# Two helices against an Oceanispirochaeta cytoplasmic protein

Target, a cytoplasmic protein from Oceanispirochaeta, or possibly one domain of it: MKKVIIFAFQGEPVCFAHAMLNVLNMDEKGYETGLIIEGSACSLIGALNEPSHPQHKLYSKIISKGLLAGVCRACCHQMGTLEEAEAQGLPLLSDMAGHPPMEPWISKGYEVITL

Starting design, an 80-residue minibinder: GGQENLSPEDYRAQRRLIRFLRENEEYARALRRRLKFAAIYNEEKIDTLEDVLRRIRSMSKKEFRSLMRGFELIKRAKEQ

The predicted pose of the binder on its target:
């Protein structure tokens, strides 16, 4: 089985939308896949949870299928979204100086893609 | 064995969750994925529904309450 983990670093809406679309597409194709929200993309989580947001449906679909693999705790703190991430119940990761390391995915046979 | 470290209320919530997951495959699959991703960082194996249920039964109070927040997130997203 092909295994791909996508780290979304960019808070720009089009970049983030493509990260979500690729995770959904790979899941539909039978990949073992998931999304990690990192960097400036961590600034988006409050707005993404609002039903009126253009990307809300994609975000909800990622969550509803269990495809959200993690959110960087340190980057949420830097972006001012940590309380929102906690309130939503997002899976906060911090093992590498407050950030999610990529190495455990590689050691488990995942291809790591950053967007 | 029995549940250690759970309050009576938490234990009832755990039993309700286990029943719900047995009856609702799409929710169980989503929660299994979330638990499997967490296992990437802690070397557990989560592949089947029975693995999920076994993990739930073994959770401490803190772990179970965290799981419930994650489950409620998935549930809200599916209900939208």

The binder's helix 2 lay across the target's D27, E32, the K65–A69 stretch and a largely nonpolar patch around W105. Helix 4 and the tail reached the target's S60, I63, S64 and Q88. All structures and binding effects here are computational estimates that only experiments could confirm.

Each round altered the best design so far, called the parent. Changes always refer to binder residues.

## The acidic edge and its neighbours

Round 1 combined R33E, I40F and L73K. R33 had formed a salt bridge with target D27 and a hydrogen bond to the K65 backbone; I40 had touched target P104, W105 and K108, and L73 target I63, Q88 and L90. Predicted binding was far weaker. E33 lost both polar links and sat near target E32, probably repelling it. F40 left target P104, and K73 hydrogen-bonded to target N49.

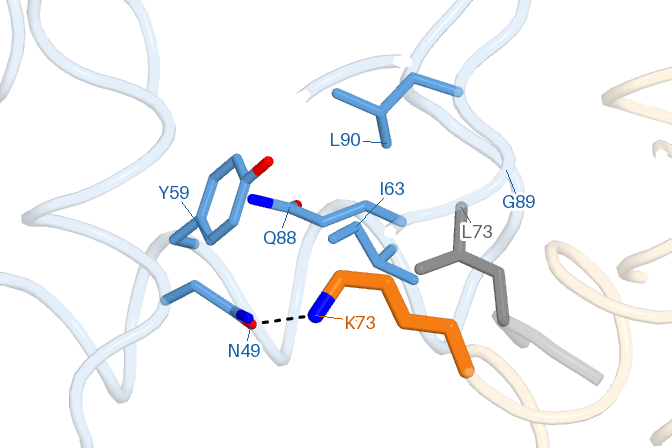
L73K near target N49, I63 and Q88, with the old side chain gray, the new one orange and target residues blue. Here and below, any dashes link polar atoms that lie close in one sampled model; the description keeps to bonds found in a majority of the models.

Round 2 paired A30Y, where alanine had rested against target K65, with R33T at the D27 salt bridge. The design scored far below the parent. Y30 met target S64, while T33 only grazed K65 and G66. Threonine brings no repelling charge, so losing arginine's interactions may itself be costly.

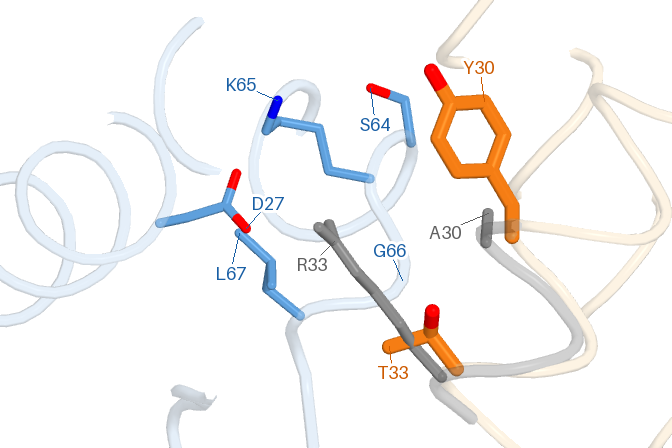
R33T and A30Y beside target D27, S64, K65 and G66.

Round 3 made R33A, F37Y and L73I. Besides the arginine, this replaced the ring covering target T33, G34, L67, A69 and W105, and the leucine beside I63. The predicted effect was strongly negative. A33 retained only target G66, Y37 hydrogen-bonded to the target's T33 backbone but left L67, and I73 lost target L90. The missing salt bridge was again a plausible cause.

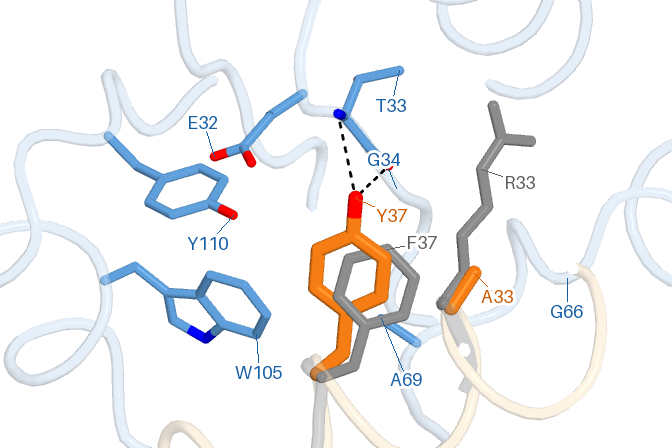
F37Y and R33A among target T33, G34, G66, A69 and W105.

Round 4 introduced R33H, R69I and K78R. R33 had paired with target D27, R69 had brushed target G89, and K78 had bonded to the target's S64 backbone. This was a much poorer predicted binder. I69 settled against target G89, and R78 preserved the backbone bond. H33 kept arginine's contacts except with target D27, suggesting that a short, mostly neutral ring cannot replace a long cation.

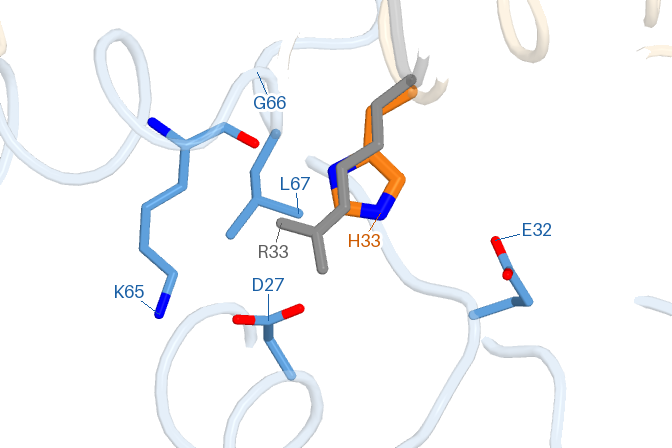
R33H with target D27, K65, G66 and L67.

Round 5 combined F37Y, in the hollow by target A69, with K78E and Q80E, whose original side chains had hydrogen-bonded to target S64 and to H56 and S60, respectively. Predicted binding was reduced. Y37 again bonded to the target's T33 backbone, giving up G34 and L67. E80 kept its bonds, but E78 nearly lost contact. The new hydroxyl may not have repaid the lost packing.

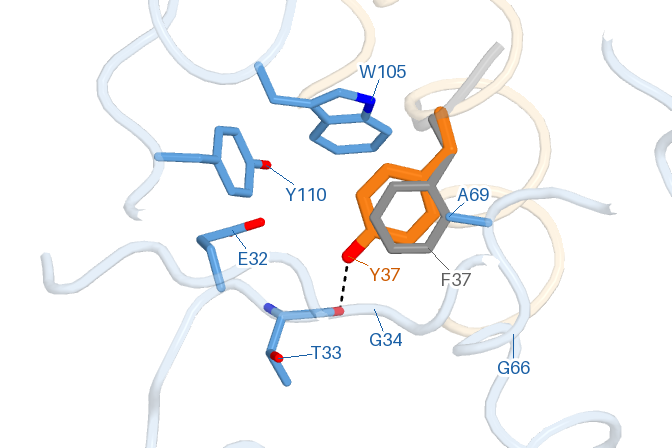
F37Y near target T33, G34, A69 and W105.

## Helix 4 and the W105 patch

Round 6 made S66R, at a position without steady target contact, and L73N, replacing the leucine against target I63, Q88 and L90. Predicted binding was stronger, and this design became the parent. R66 and the existing R69 both formed salt bridges with target E86, while N73 touched only I63. Charge pairing may have helped, though neither change was tested alone.

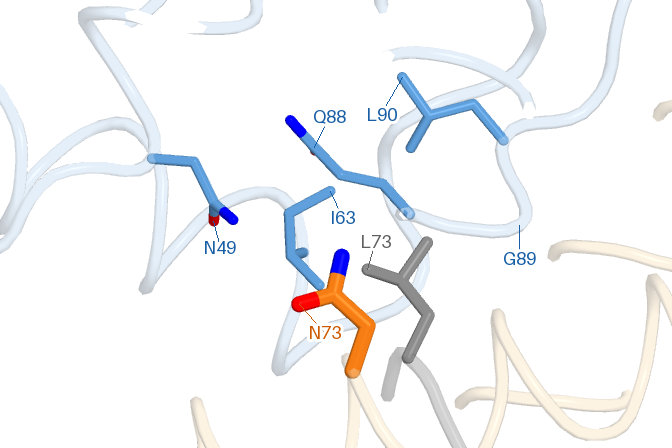
L73N beside target I63, Q88 and L90.

Round 7 brought K36V and I40G, replacing the lysine paired with target E32 and the isoleucine over P104 and W105. The design scored below its new parent. V36 made only glancing contacts, G40 offered just a backbone hydrogen bond to target K108, and binder Y41 lost target L93 and P101. Removing bulk probably loosened this patch, and glycine also tends to destabilize helices.

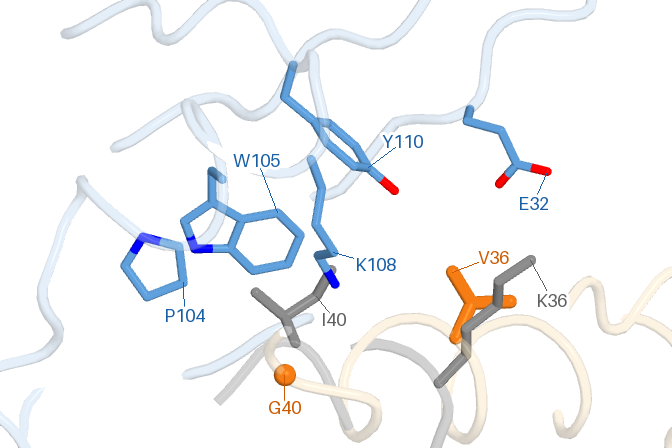
I40G and K36V with target E32, P104, W105 and K108.

Round 8 combined F37I, Y41L and A77N. F37 had filled the hollow by target A69, and A77 had nestled against target S60, I63 and S64. Y41 had spanned target L93, P101, P104 and W105, hydrogen-bonding to W105 and the P101 backbone. The predicted effect was negative. I37 lost target T33, G34 and L67, and N77 bonded to target S60. L41 could make neither of tyrosine's hydrogen bonds, a likely cost.

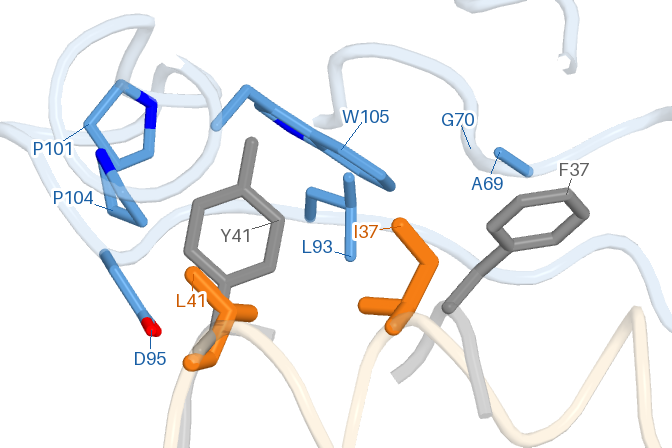
Y41L and F37I among target A69, L93, P101, P104 and W105.

Round 9 tested R66L, at the salt bridge with target E86, and Q80T, at the hydrogen bonds to target H56 and S60. Predicted binding was essentially unchanged, and the parent was kept. L66 lay against target E86 and G89, T80 touched target S60, and R69 also lost its salt bridge. These polar links therefore seemed dispensable, unless new contacts compensated for them.

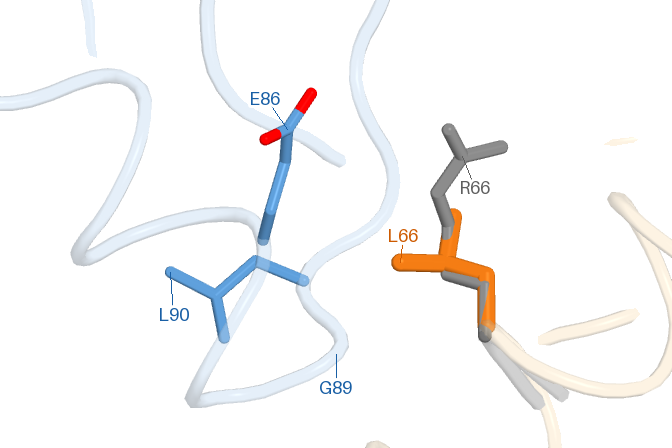
R66L next to target E86 and G89.

Round 10 enlarged two residues: I40F over target P104 and W105, and A77W against target S60, I63 and S64. The result was a far poorer predicted binder. F40 exchanged target P104 for Y110, and W77 reached target H56 but left I63 and S64. Both rings may have been too bulky for the original seats.

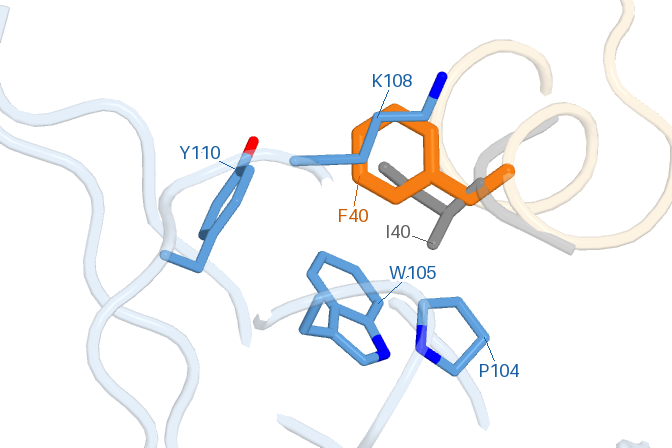
I40F with target P104, W105, K108 and Y110.

## The A69 hollow and the surrounding backbone

Round 11 made F37L in the hollow by target A69, N42T at a position without steady contact, and K78I at the bond to the target's S64 backbone. Predicted binding was improved, and all three were carried forward. L37 kept the ring's contacts except target T33, and I78 leaned on target S64. Binder R34 traded its backbone partner, target G89, for G66 and L68. Leucine may have let the helix seat more snugly, but its contribution was not isolated.

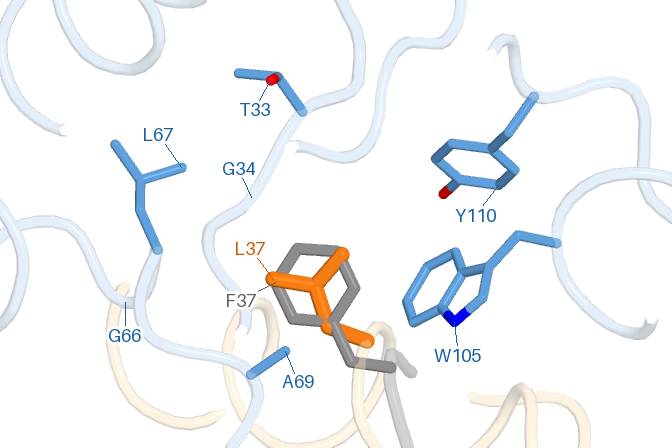
F37L among target G34, L67, A69 and W105.

Round 12 combined R34L, K36H and Y41S. R34 had bonded to the target's G66 and L68 backbone, K36 to target E32, and Y41 to target P101 and W105. Predicted binding was weaker. L34 lost the L68 bond and H36 the salt bridge. S41 found a hydrogen bond to target D95, which probably could not replace the ring's broad coverage.

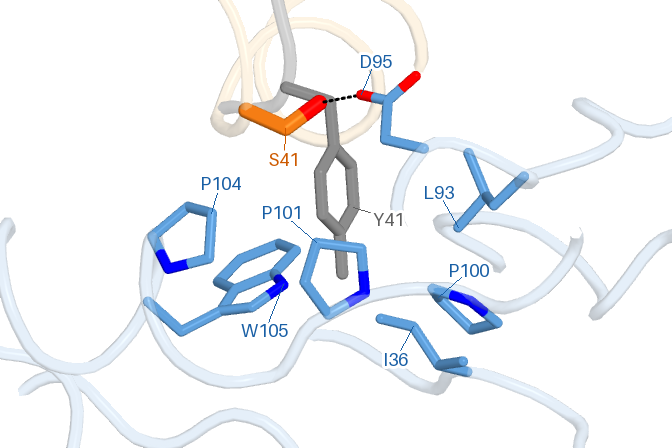
Y41S near target D95, P101, P104 and W105.

Round 13 introduced A30Y, I40V and A77S. A30 had skimmed target S64–G66, I40 now covered target P104, W105, K108 and Y110, and A77 adjoined target I63. The design scored well below the parent. Y30 pressed against target S64 and G66, V40 lost K108 and Y110, and S77 had no steady contact. R34's bonds to target G66 and L68 vanished, perhaps because tyrosine displaced the helix.

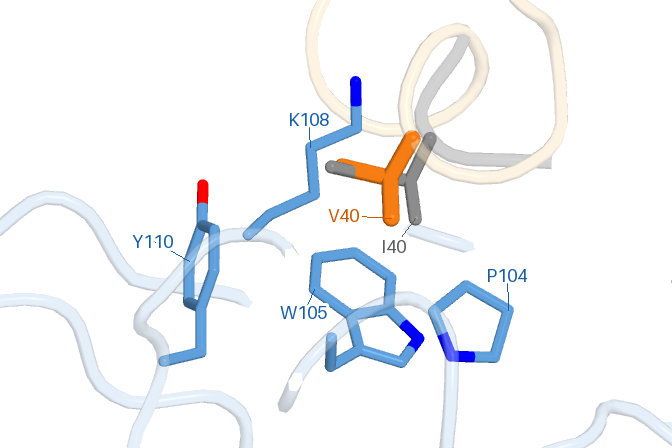
I40V with target P104, W105, K108 and Y110.

Round 14 made R34S at the bonds to target G66 and L68, L37I in the A69 hollow, and A77L beside target S60, I63 and S64. Predicted binding was greatly reduced. S34 scarcely reached the target, and L77 lost target S64. I37 missed target G34 and L67, as in round 8, suggesting that branching next to the backbone suits this hollow poorly.

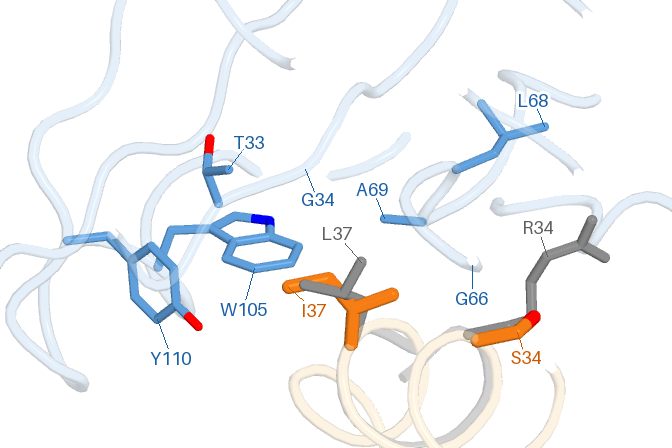
L37I and R34S near target G34, G66, L68, A69 and W105.

## Polar contacts and aromatic rings across the site

Round 15 combined R33K at the salt bridge to target D27, I40F over target P104, and Q80K at the bonds to target H56 and S60. The predicted effect was negative. K33 switched to target E32 and the T33 backbone, while binder K36 lost its own bridge to E32. F40 again left P104, and K80 bonded only to H56. Positive charge alone apparently did not reproduce arginine's geometry.

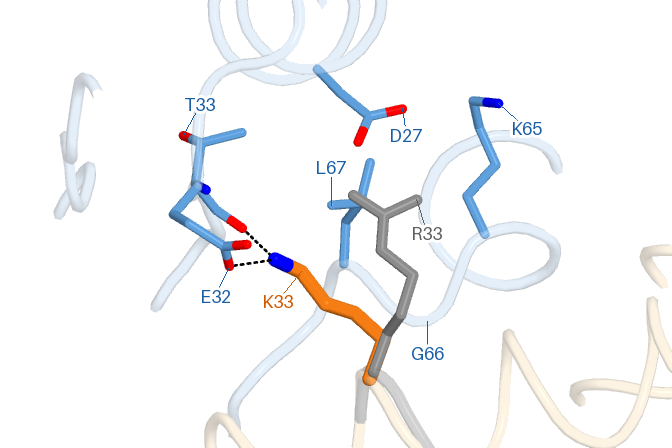
R33K among target D27, E32, T33 and K65.

Round 16 paired Y41F, removing the hydroxyl from the residue bonded to target P101 and W105, with N73A beside target I63. This was a poorer predicted binder. F41 still touched target L93, P101 and P104 but lost both hydrogen bonds, and A73 made only faint contact. The hydroxyl probably mattered, although the change at 73 may have contributed.

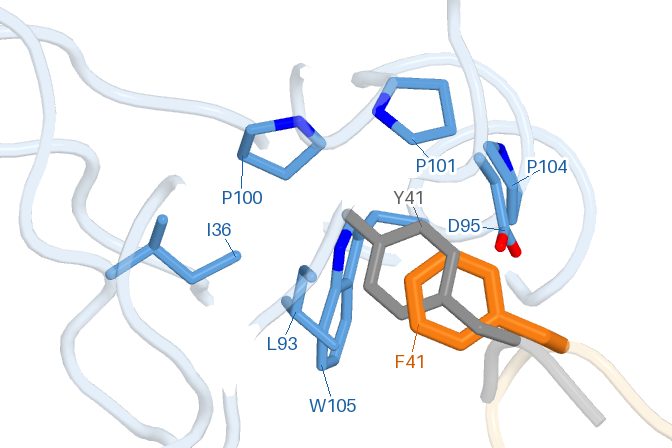
Y41F with target L93, P101, P104 and W105.

Round 17 made A30Q, where alanine had skimmed target S64–G66, and L37F, where leucine had touched target G34, L67, A69 and W105. Predicted binding was much weaker. Q30 met target K65 and F37 regained target T33, but R34 lost its bonds to G66 and L68. Those bonds had appeared along with L37, consistent with the smaller residue seating better, though Q30 could share responsibility.

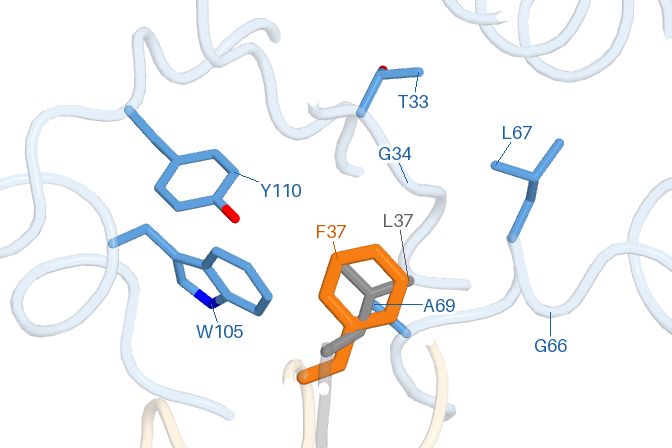
L37F among target T33, G34, L67, A69 and W105.

Round 18 combined K36P, I40F and Y41H, replacing the partner of target E32 and both residues over P104 and W105. The design scored far below the parent, and its pose shifted. P36 and H41 had no steady contacts, and F40 touched only target P104. Proline, lacking a backbone NH, may have disrupted helix 2.

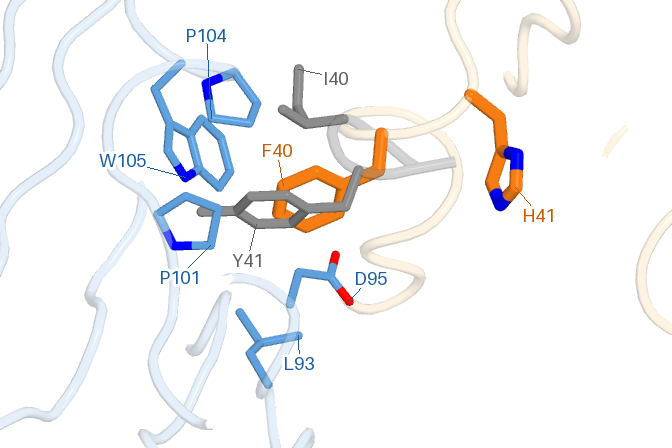
Y41H and I40F near target P101, P104 and W105, with the old binder overlaid on the new pose.

## The interface as a whole

The best design came from round 11 and carried F37L, N42T, S66R, L73N and K78I. Its predicted binding was far stronger than that of the start, and its interface was modelled with confidence.

Final design: GGQENLSPEDYRAQRRLIRFLRENEEYARALRRRLKLAAIYTEEKIDTLEDVLRRIRSMSKKEFRRLMRGFENIKRAIEQ

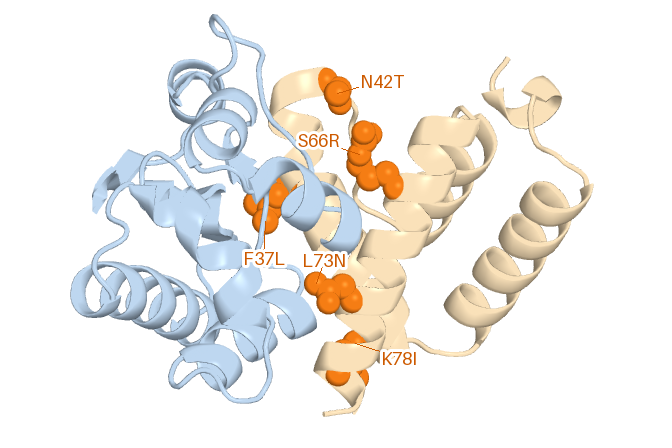
The final complex, with the target pale blue, the binder pale orange and side chains that differ from the start as orange spheres.

Every round changed several residues, so individual preferences remain inferences. On helix 2, the predictions favor arginine at 33 to reach target D27, arginine at 34 for the target's L68 backbone, and lysine at 36 for target E32. They favor leucine at 37 in the A69 hollow, isoleucine at 40 over P104 and W105, and tyrosine at 41 for both packing and hydrogen bonding.

Helix 4 appeared more tolerant. The best design placed arginines at 66 and 69 by target E86, asparagine at 73 by I63 and isoleucine at 78 by S64, although the E86 salt bridges seemed optional. The predictions favor keeping alanine at 30 and 77, close against the target. They argue against acidic or short residues at 33, phenylalanine at 40, losing the tyrosine at 41, and glycine or proline within helix 2.